# Designing a nanobody against the HigA antitoxin

A helix-borne leucine, ringed by nanobody side chains, marks this binding site on the HigA family addiction module antitoxin from Bacillota. All structures and effects on binding described here are computed, and none has been tested by experiment.

Target sequence: MIKSKTFIATPPGATLKEQLEERNMTQTEFASMLGITQKHMSNLIHGKTALTQEMARKLELALGVPATFWMNLETIYQQKRIRAEEENARDKARGRGASMPIYFQHK

Starting nanobody: EVQLVESGGGVVQPGRSLRLSCAASGFTLSSYGMHWVRQAPGKGLEWIGWISNSGRTTYNPSLKSLVTISRDDSTNTLYLQMNSLRAEDTAIYYCARIGTEDEPEMGIYWGKGTLVTVSS

In silico complex, binder last:
């Protein structure tokens, strides 16, 4: 999750994490099922890597949630992330709220 | 060329068991995780389970007591055993291999599917 004074950008990985928890699946197990590394899984969960169309299709296979759903969440996330980062950069340039870190979190 | 061919589908009475096969060619089954999925008429995909390259299996919790995935490395064949079949198990059944990160093509390799119809 990236946030700023005005914007909160929650990555699709937050929804993925909830889906895994509901099904009692670990991220380690799910990474193995998708043929990806644990690091890639962690980056996906935390929004540190883009959710690609290929990944969306793999998620549909494994979870039954349509690939278009995942791609829509990614699009929304990237739009909000860019806005939050731009606002934080302007605030830092003015000295207001300087050094406050940005976190990817949906709550 | 990677190919997956499912077989063993057909019409079966409720309460019976059925074993589906997935013949793999162009790769060694035991080097990859393999999945079974199904699609009932007018429904989305439903994941049944998978078997890892080391042979560990994990199943959809709603199906766990009804299905078993296995493989025979000597014939390069994946199996799905289904027990206590019900009308709602009517679907096209697919085996699938998910491409790994270290492959040029990281997509999904699908079989052609085999139809199972559970009807009295």

Residues are numbered sequentially along each chain, without an antibody numbering scheme. Around that leucine, Leu61, the target offers nonpolar Met33 and Leu34, charged Glu29, Glu54 and Lys58, and a loop from Gly35 to Thr37 that leads toward His40. Every mutation is in the nanobody, whose binding loops are CDR1, CDR2 and CDR3. Each variant is compared with the parent sequence, the best design so far, and its mutations carry forward only if it ranks better.

## Positions facing the target's loop and Glu29

Q: What does arginine in place of Glu101 do in CDR3?

A: The variant ranks worse. Glu101 lies against the target's Ile36 and His40, hydrogen bonding to that histidine and to the backbone of target Gly35 and Thr37. Arginine's longer, positive side chain probably cannot replace glutamate as a hydrogen bond acceptor, though the variant's position on the target is uncertain.

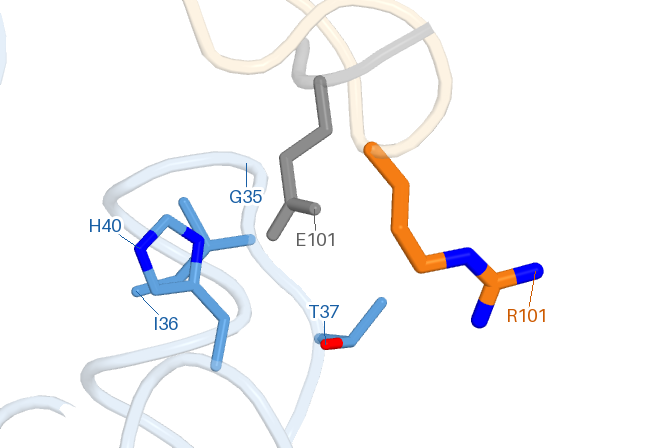
Arginine (orange) in place of Glu101 (gray), with target Gly35, Ile36, Thr37 and His40 in blue. Here and below, any dashes link polar atoms that lie close in one sampled model; the text counts only contacts that most of the models share.

Q: What if glutamate in place of Thr58, in CDR2, accompanies arginine in place of Glu101?

A: The pair ranks far worse. Thr58 hydrogen bonds to target Glu29 in the parent sequence. An acid here might repel Glu29 and add to the cost of the arginine, but there is no reliable model of the complex to confirm this.

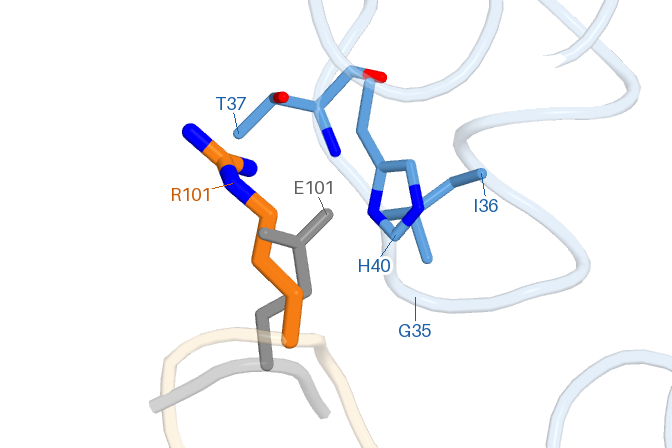
Arginine in place of Glu101, overlaid on the parent's pose beside target Gly35, Ile36, Thr37 and His40.

Q: How does leucine in place of Thr58 fare?

A: It is predicted to improve binding, and Leu58 enters the parent sequence. The hydrogen bond to target Glu29 gives way to a glancing contact with target Met33, and the backbone of binder Met106 loses its bond to target Lys58. These changes do not explain the gain.

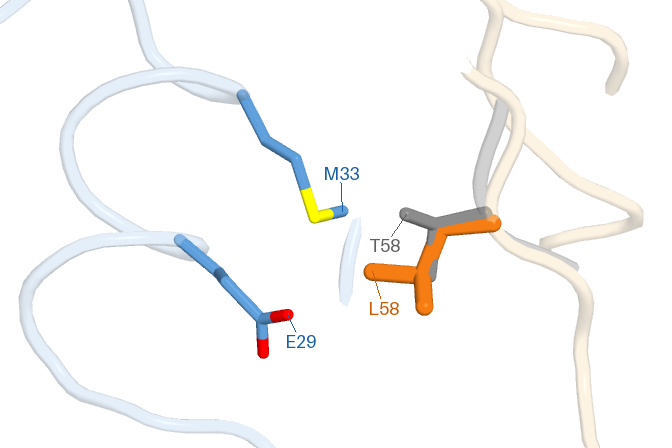
Leucine in place of Thr58, with target Glu29 and Met33.

Q: What follows from histidine in place of Glu101 and lysine in place of Gly107, both in CDR3?

A: Binding is predicted to weaken greatly. In the parent sequence, Glu101 bonds to the target's loop and Gly107 grazes target Glu54 and Lys58. The new contacts cannot be assigned with confidence. Losing the acid or bringing a positive charge near Lys58 could each be costly.

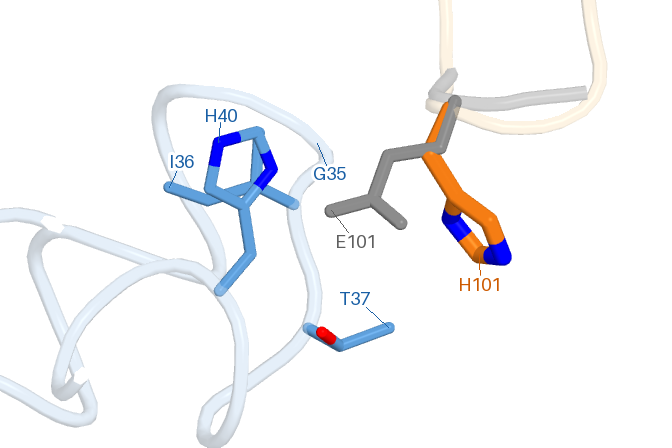
Histidine in place of Glu101, with target Gly35, Ile36, Thr37 and His40.

## Around the target's Ser32 and Met33

Q: What is the effect of tyrosine in place of His35, in CDR1?

A: This variant ranks far worse. Like histidine, tyrosine hydrogen bonds to the backbone of target Met33 and rests against Met33 and Leu61. It also reaches target Ala62, while the binder's framework Trp47 loses contact with target Met25 and Ala62. The larger ring may be crowding its neighbour.

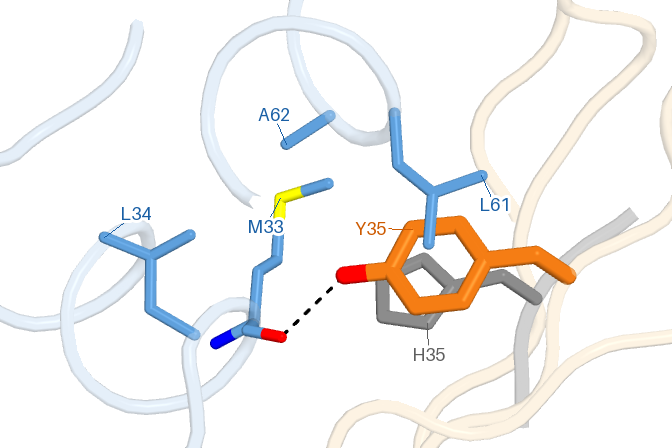
Tyrosine in place of His35, with target Met33, Leu34, Leu61 and Ala62.

Q: And asparagine in place of Gly33, also in CDR1?

A: The mutation is predicted to impair binding. Glycine has no lasting contact with the target, whereas asparagine hydrogen bonds to the backbone of target Ser32. The added bond leaves the loss unexplained, though glycine's small size or flexibility may matter here.

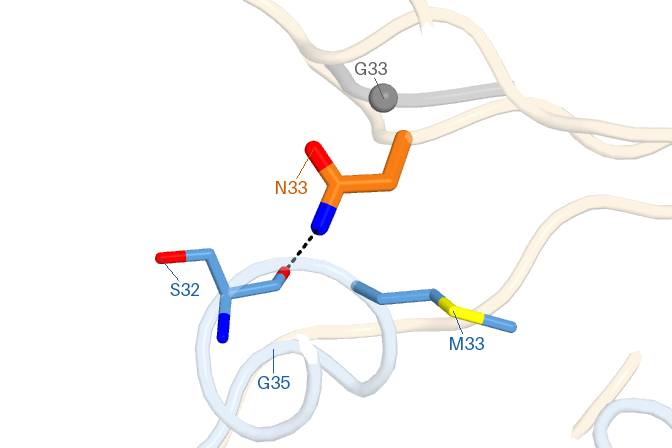
Asparagine in place of Gly33, with target Ser32, Met33 and Gly35.

Q: What happens when asparagine in place of Gly33 joins aspartate in place of Ser54, in CDR2?

A: Together they rank far worse. Neither original residue holds a steady contact with the target, and the variant cannot be placed reliably. Since asparagine alone costs less, aspartate seems to add a penalty, for reasons the contacts do not reveal.

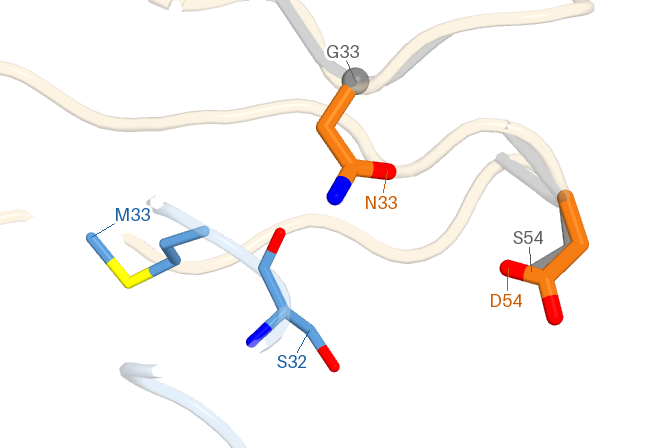
Asparagine in place of Gly33 and aspartate in place of Ser54, overlaid on the parent's pose near target Ser32 and Met33.

## The rim of the interface

Q: How do valine in place of Leu58 and serine in place of Met106, in CDR3, compare?

A: They are predicted to strengthen binding, and both carry forward. Leu58 only brushes target Met33, while valine settles against target Glu29. Serine turns methionine's faint contact with target Glu54 into a hydrogen bond. Valine's threonine-like shape or serine's hydroxyl could be responsible, but neither mutation is tested alone.

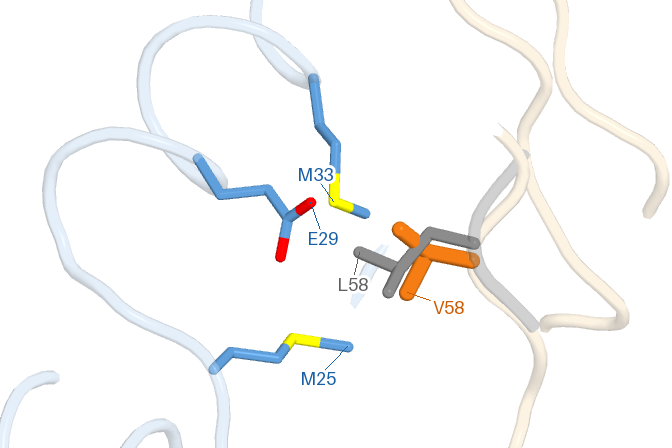
Valine in place of Leu58, with target Met25, Glu29 and Met33.

Q: What about phenylalanine in place of Thr100, in CDR3?

A: It ranks better and joins the parent sequence. Both residues merely skim target Gly35, and the variant loses the hydrogen bonds to target Glu54 from binder Ser106 and the Gly107 backbone. The contacts offer no reason for the improvement.

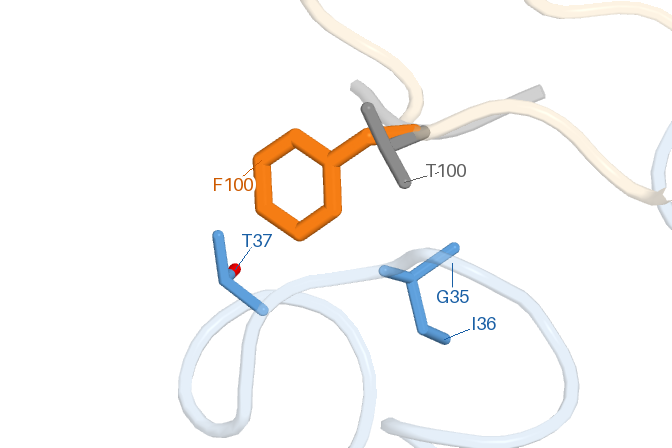
Phenylalanine in place of Thr100, with target Gly35, Ile36 and Thr37.

## The nonpolar centre and the adjoining loop

Q: What comes of glutamine in place of both Trp50, in CDR2, and Ile98, in CDR3?

A: Predicted binding is greatly impaired. In the parent sequence, Trp50 covers target Glu29, Ser32 and Met33, while Ile98 fits against target Leu34, Lys58 and Leu61. The variant has no dependable bound arrangement. Flexible, polar amides probably suit this largely nonpolar surface poorly, but their separate effects are unknown.

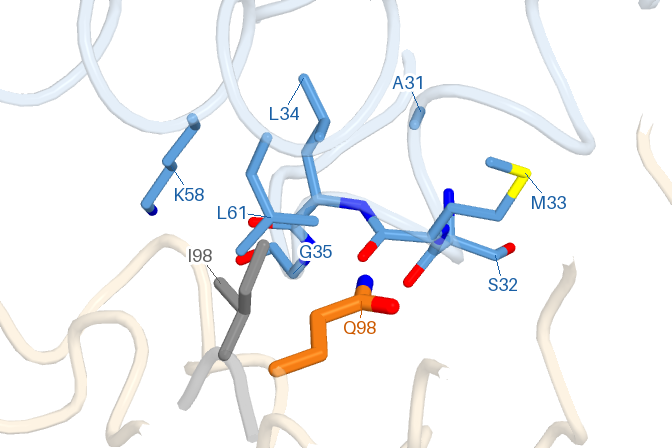
Glutamine in place of Ile98, overlaid on the parent's pose with target Ala31 through Gly35, Lys58 and Leu61.

Q: How does the design respond to serine in place of Glu101 and leucine in place of Ser106?

A: It ranks far worse. Ser101 keeps none of glutamate's steady contacts with the target's loop and His40, probably because it is too short. Position 106 stays marginal, with serine grazing target Glu54 and Lys58, and leucine Glu54 and Arg57. The larger contact change is at 101, though either mutation may contribute.

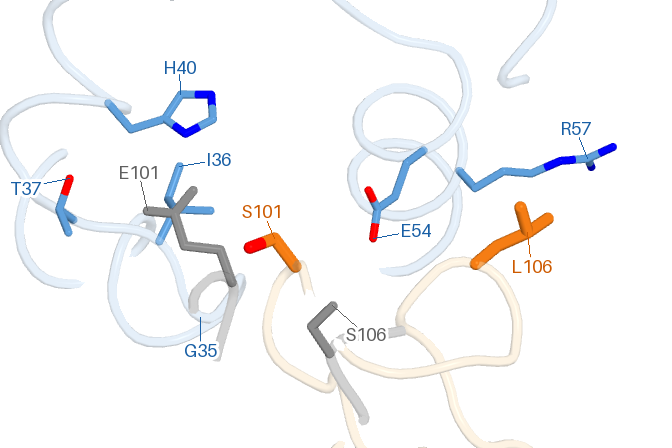
Serine in place of Glu101 and leucine in place of Ser106, with target Gly35 through Thr37, His40, Glu54 and Arg57.

Q: What does leucine in place of both Trp50 and Gly99 do?

A: A large weakening of binding is predicted, and the bound geometry is uncertain. Leucine offers less surface than tryptophan for covering target Glu29, Ser32 and Met33. Gly99, in CDR3, lightly meets target Leu34, Gly35 and Lys58, where a side chain might not fit.

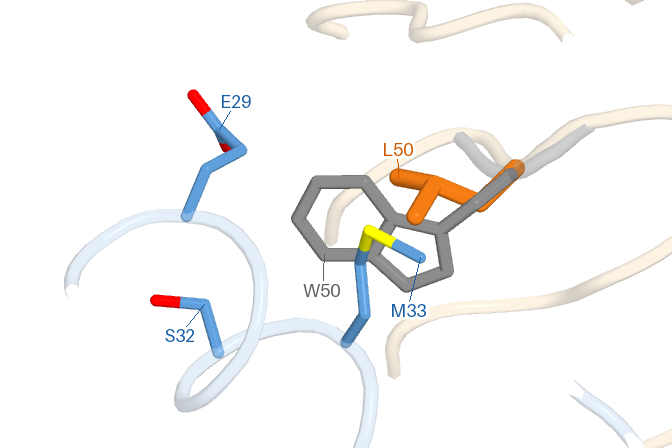
Leucine in place of Trp50, overlaid on the parent's pose beside target Glu29, Ser32 and Met33.

Q: Further along CDR3, what of histidine in place of Gly107 and aspartate in place of Ile108?

A: The variant ranks far worse. Gly107 only just reaches target Glu54, while Ile108 lies against target Arg57, Lys58 and Leu61. The new contacts are unresolved. Despite the positive residues nearby, aspartate may sacrifice useful nonpolar packing, and histidine may add unwelcome bulk.

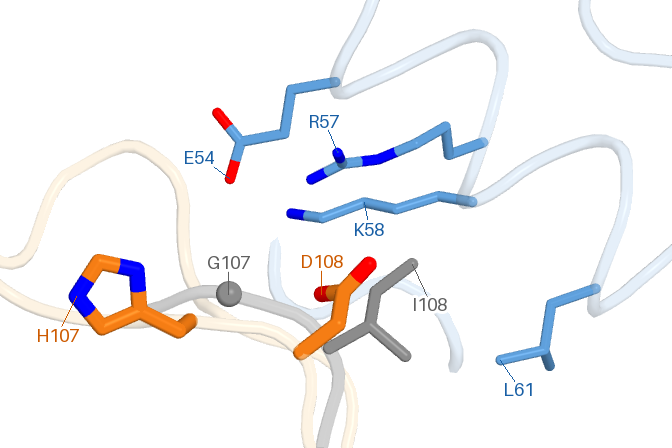
Histidine in place of Gly107 and aspartate in place of Ile108, overlaid on the parent's pose with target Glu54, Arg57, Lys58 and Leu61.

Q: How does phenylalanine in place of Ile98 fare alongside serine in place of Glu101?

A: The combination is predicted to impair binding sharply. Phenylalanine retains isoleucine's target partners, Leu34, Lys58 and Leu61, but Ser101 again lets go of the loop. Binder Val58 gains contact with target Met33, while binder His35, Trp47 and Ile108 part from target Leu61, Met25 and Arg57, respectively. The interface appears to shift, and either mutation could be involved.

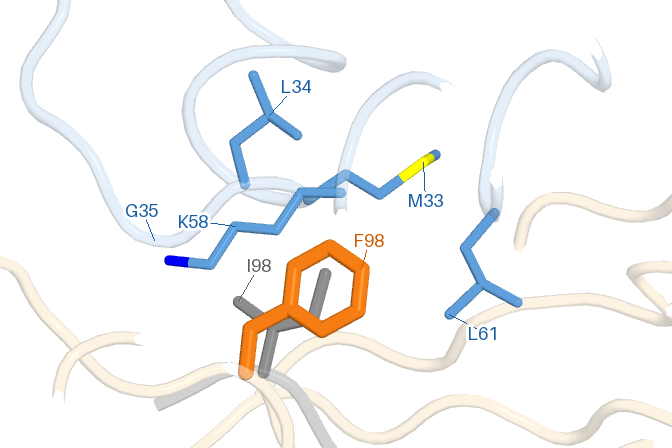
Phenylalanine in place of Ile98, with target Met33, Leu34, Gly35, Lys58 and Leu61.

Q: What results from asparagine in place of both His35 and Trp50?

A: This pair ranks far worse. Both original rings press on target Met33, and His35 also hydrogen bonds to its backbone. Small amides probably cannot cover the methionine as well, although the modelled complex is too uncertain to show this.

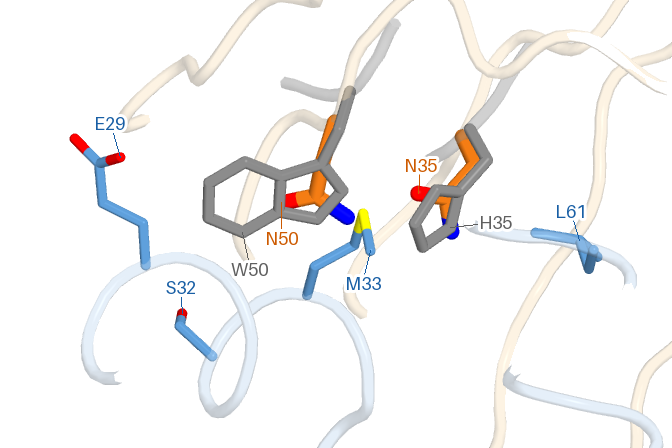
Asparagine in place of His35 and Trp50, with target Glu29, Ser32, Met33 and Leu61.

Q: What happens with glycine in place of Glu101?

A: It is predicted to weaken binding greatly. The backbone-to-backbone hydrogen bond with target Gly35 survives, but the bonds to target Thr37 and His40 disappear, along with the packing against Ile36 and His40. As a lone mutation, it suggests that the glutamate side chain itself matters, though glycine may also loosen CDR3.

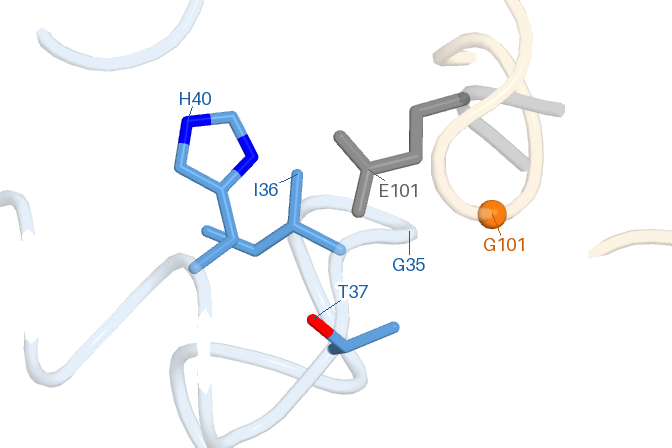
Glycine in place of Glu101, with target Gly35, Ile36, Thr37 and His40.

Q: What about valine in place of Ile98 with arginine in place of Glu101?

A: The variant ranks far worse. The smaller valine still meets target Leu34, Lys58 and Leu61, while arginine holds no steady contact where glutamate engages the target's loop and His40. This fits the other losses at position 101, but a cost from valine cannot be excluded.

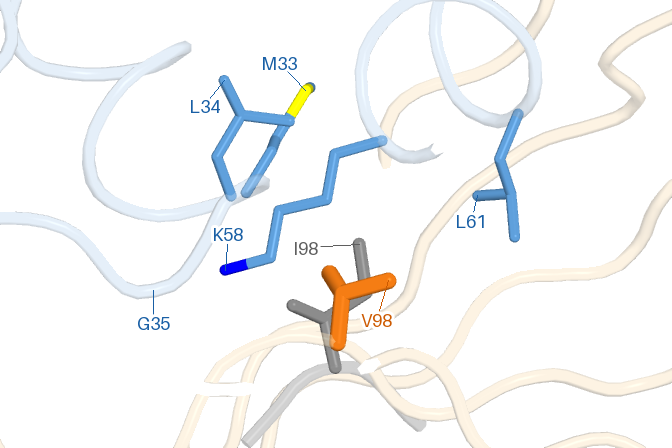
Valine in place of Ile98, with target Met33, Leu34, Gly35, Lys58 and Leu61.

## The whole interface

The best design has valine in place of Thr58, phenylalanine in place of Thr100 and serine in place of Met106. It ranks far better than the start, and its interface is predicted with moderate confidence.

Final nanobody: EVQLVESGGGVVQPGRSLRLSCAASGFTLSSYGMHWVRQAPGKGLEWIGWISNSGRTVYNPSLKSLVTISRDDSTNTLYLQMNSLRAEDTAIYYCARIGFEDEPESGIYWGKGTLVTVSS

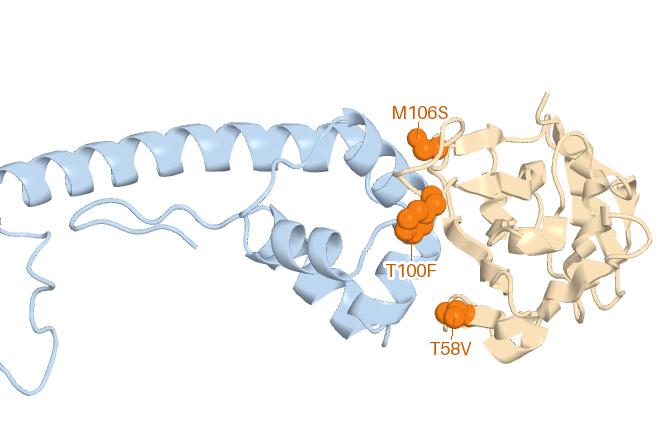
The final complex, with the target pale blue, the binder pale orange and the side chains that differ from the start as orange spheres.

The predictions favor a binder that covers the target's Met33, Leu34 and Leu61 with aromatic and nonpolar side chains. Binder His35, Trp50, Ile98 and Ile108 do this, supported by framework Val37, Trp47 and Trp110. They also favor glutamate at 101 to hydrogen bond with the target's loop and His40, since every variant replacing it ranks lower.

The rim allows more change. The favored combination is a compact nonpolar residue at 58, phenylalanine at 100 and a small polar residue at 106, with binder Arg56 forming a salt bridge to target Glu29.

The predictions argue against a larger ring at 35 and, less directly because the mutations come in pairs, against polar replacements at 50, 98 and 108, acids at 54 and 58, and side chains at Gly99 and Gly107. They also favor keeping binder Gly33, where an added hydrogen bond comes with weaker predicted binding.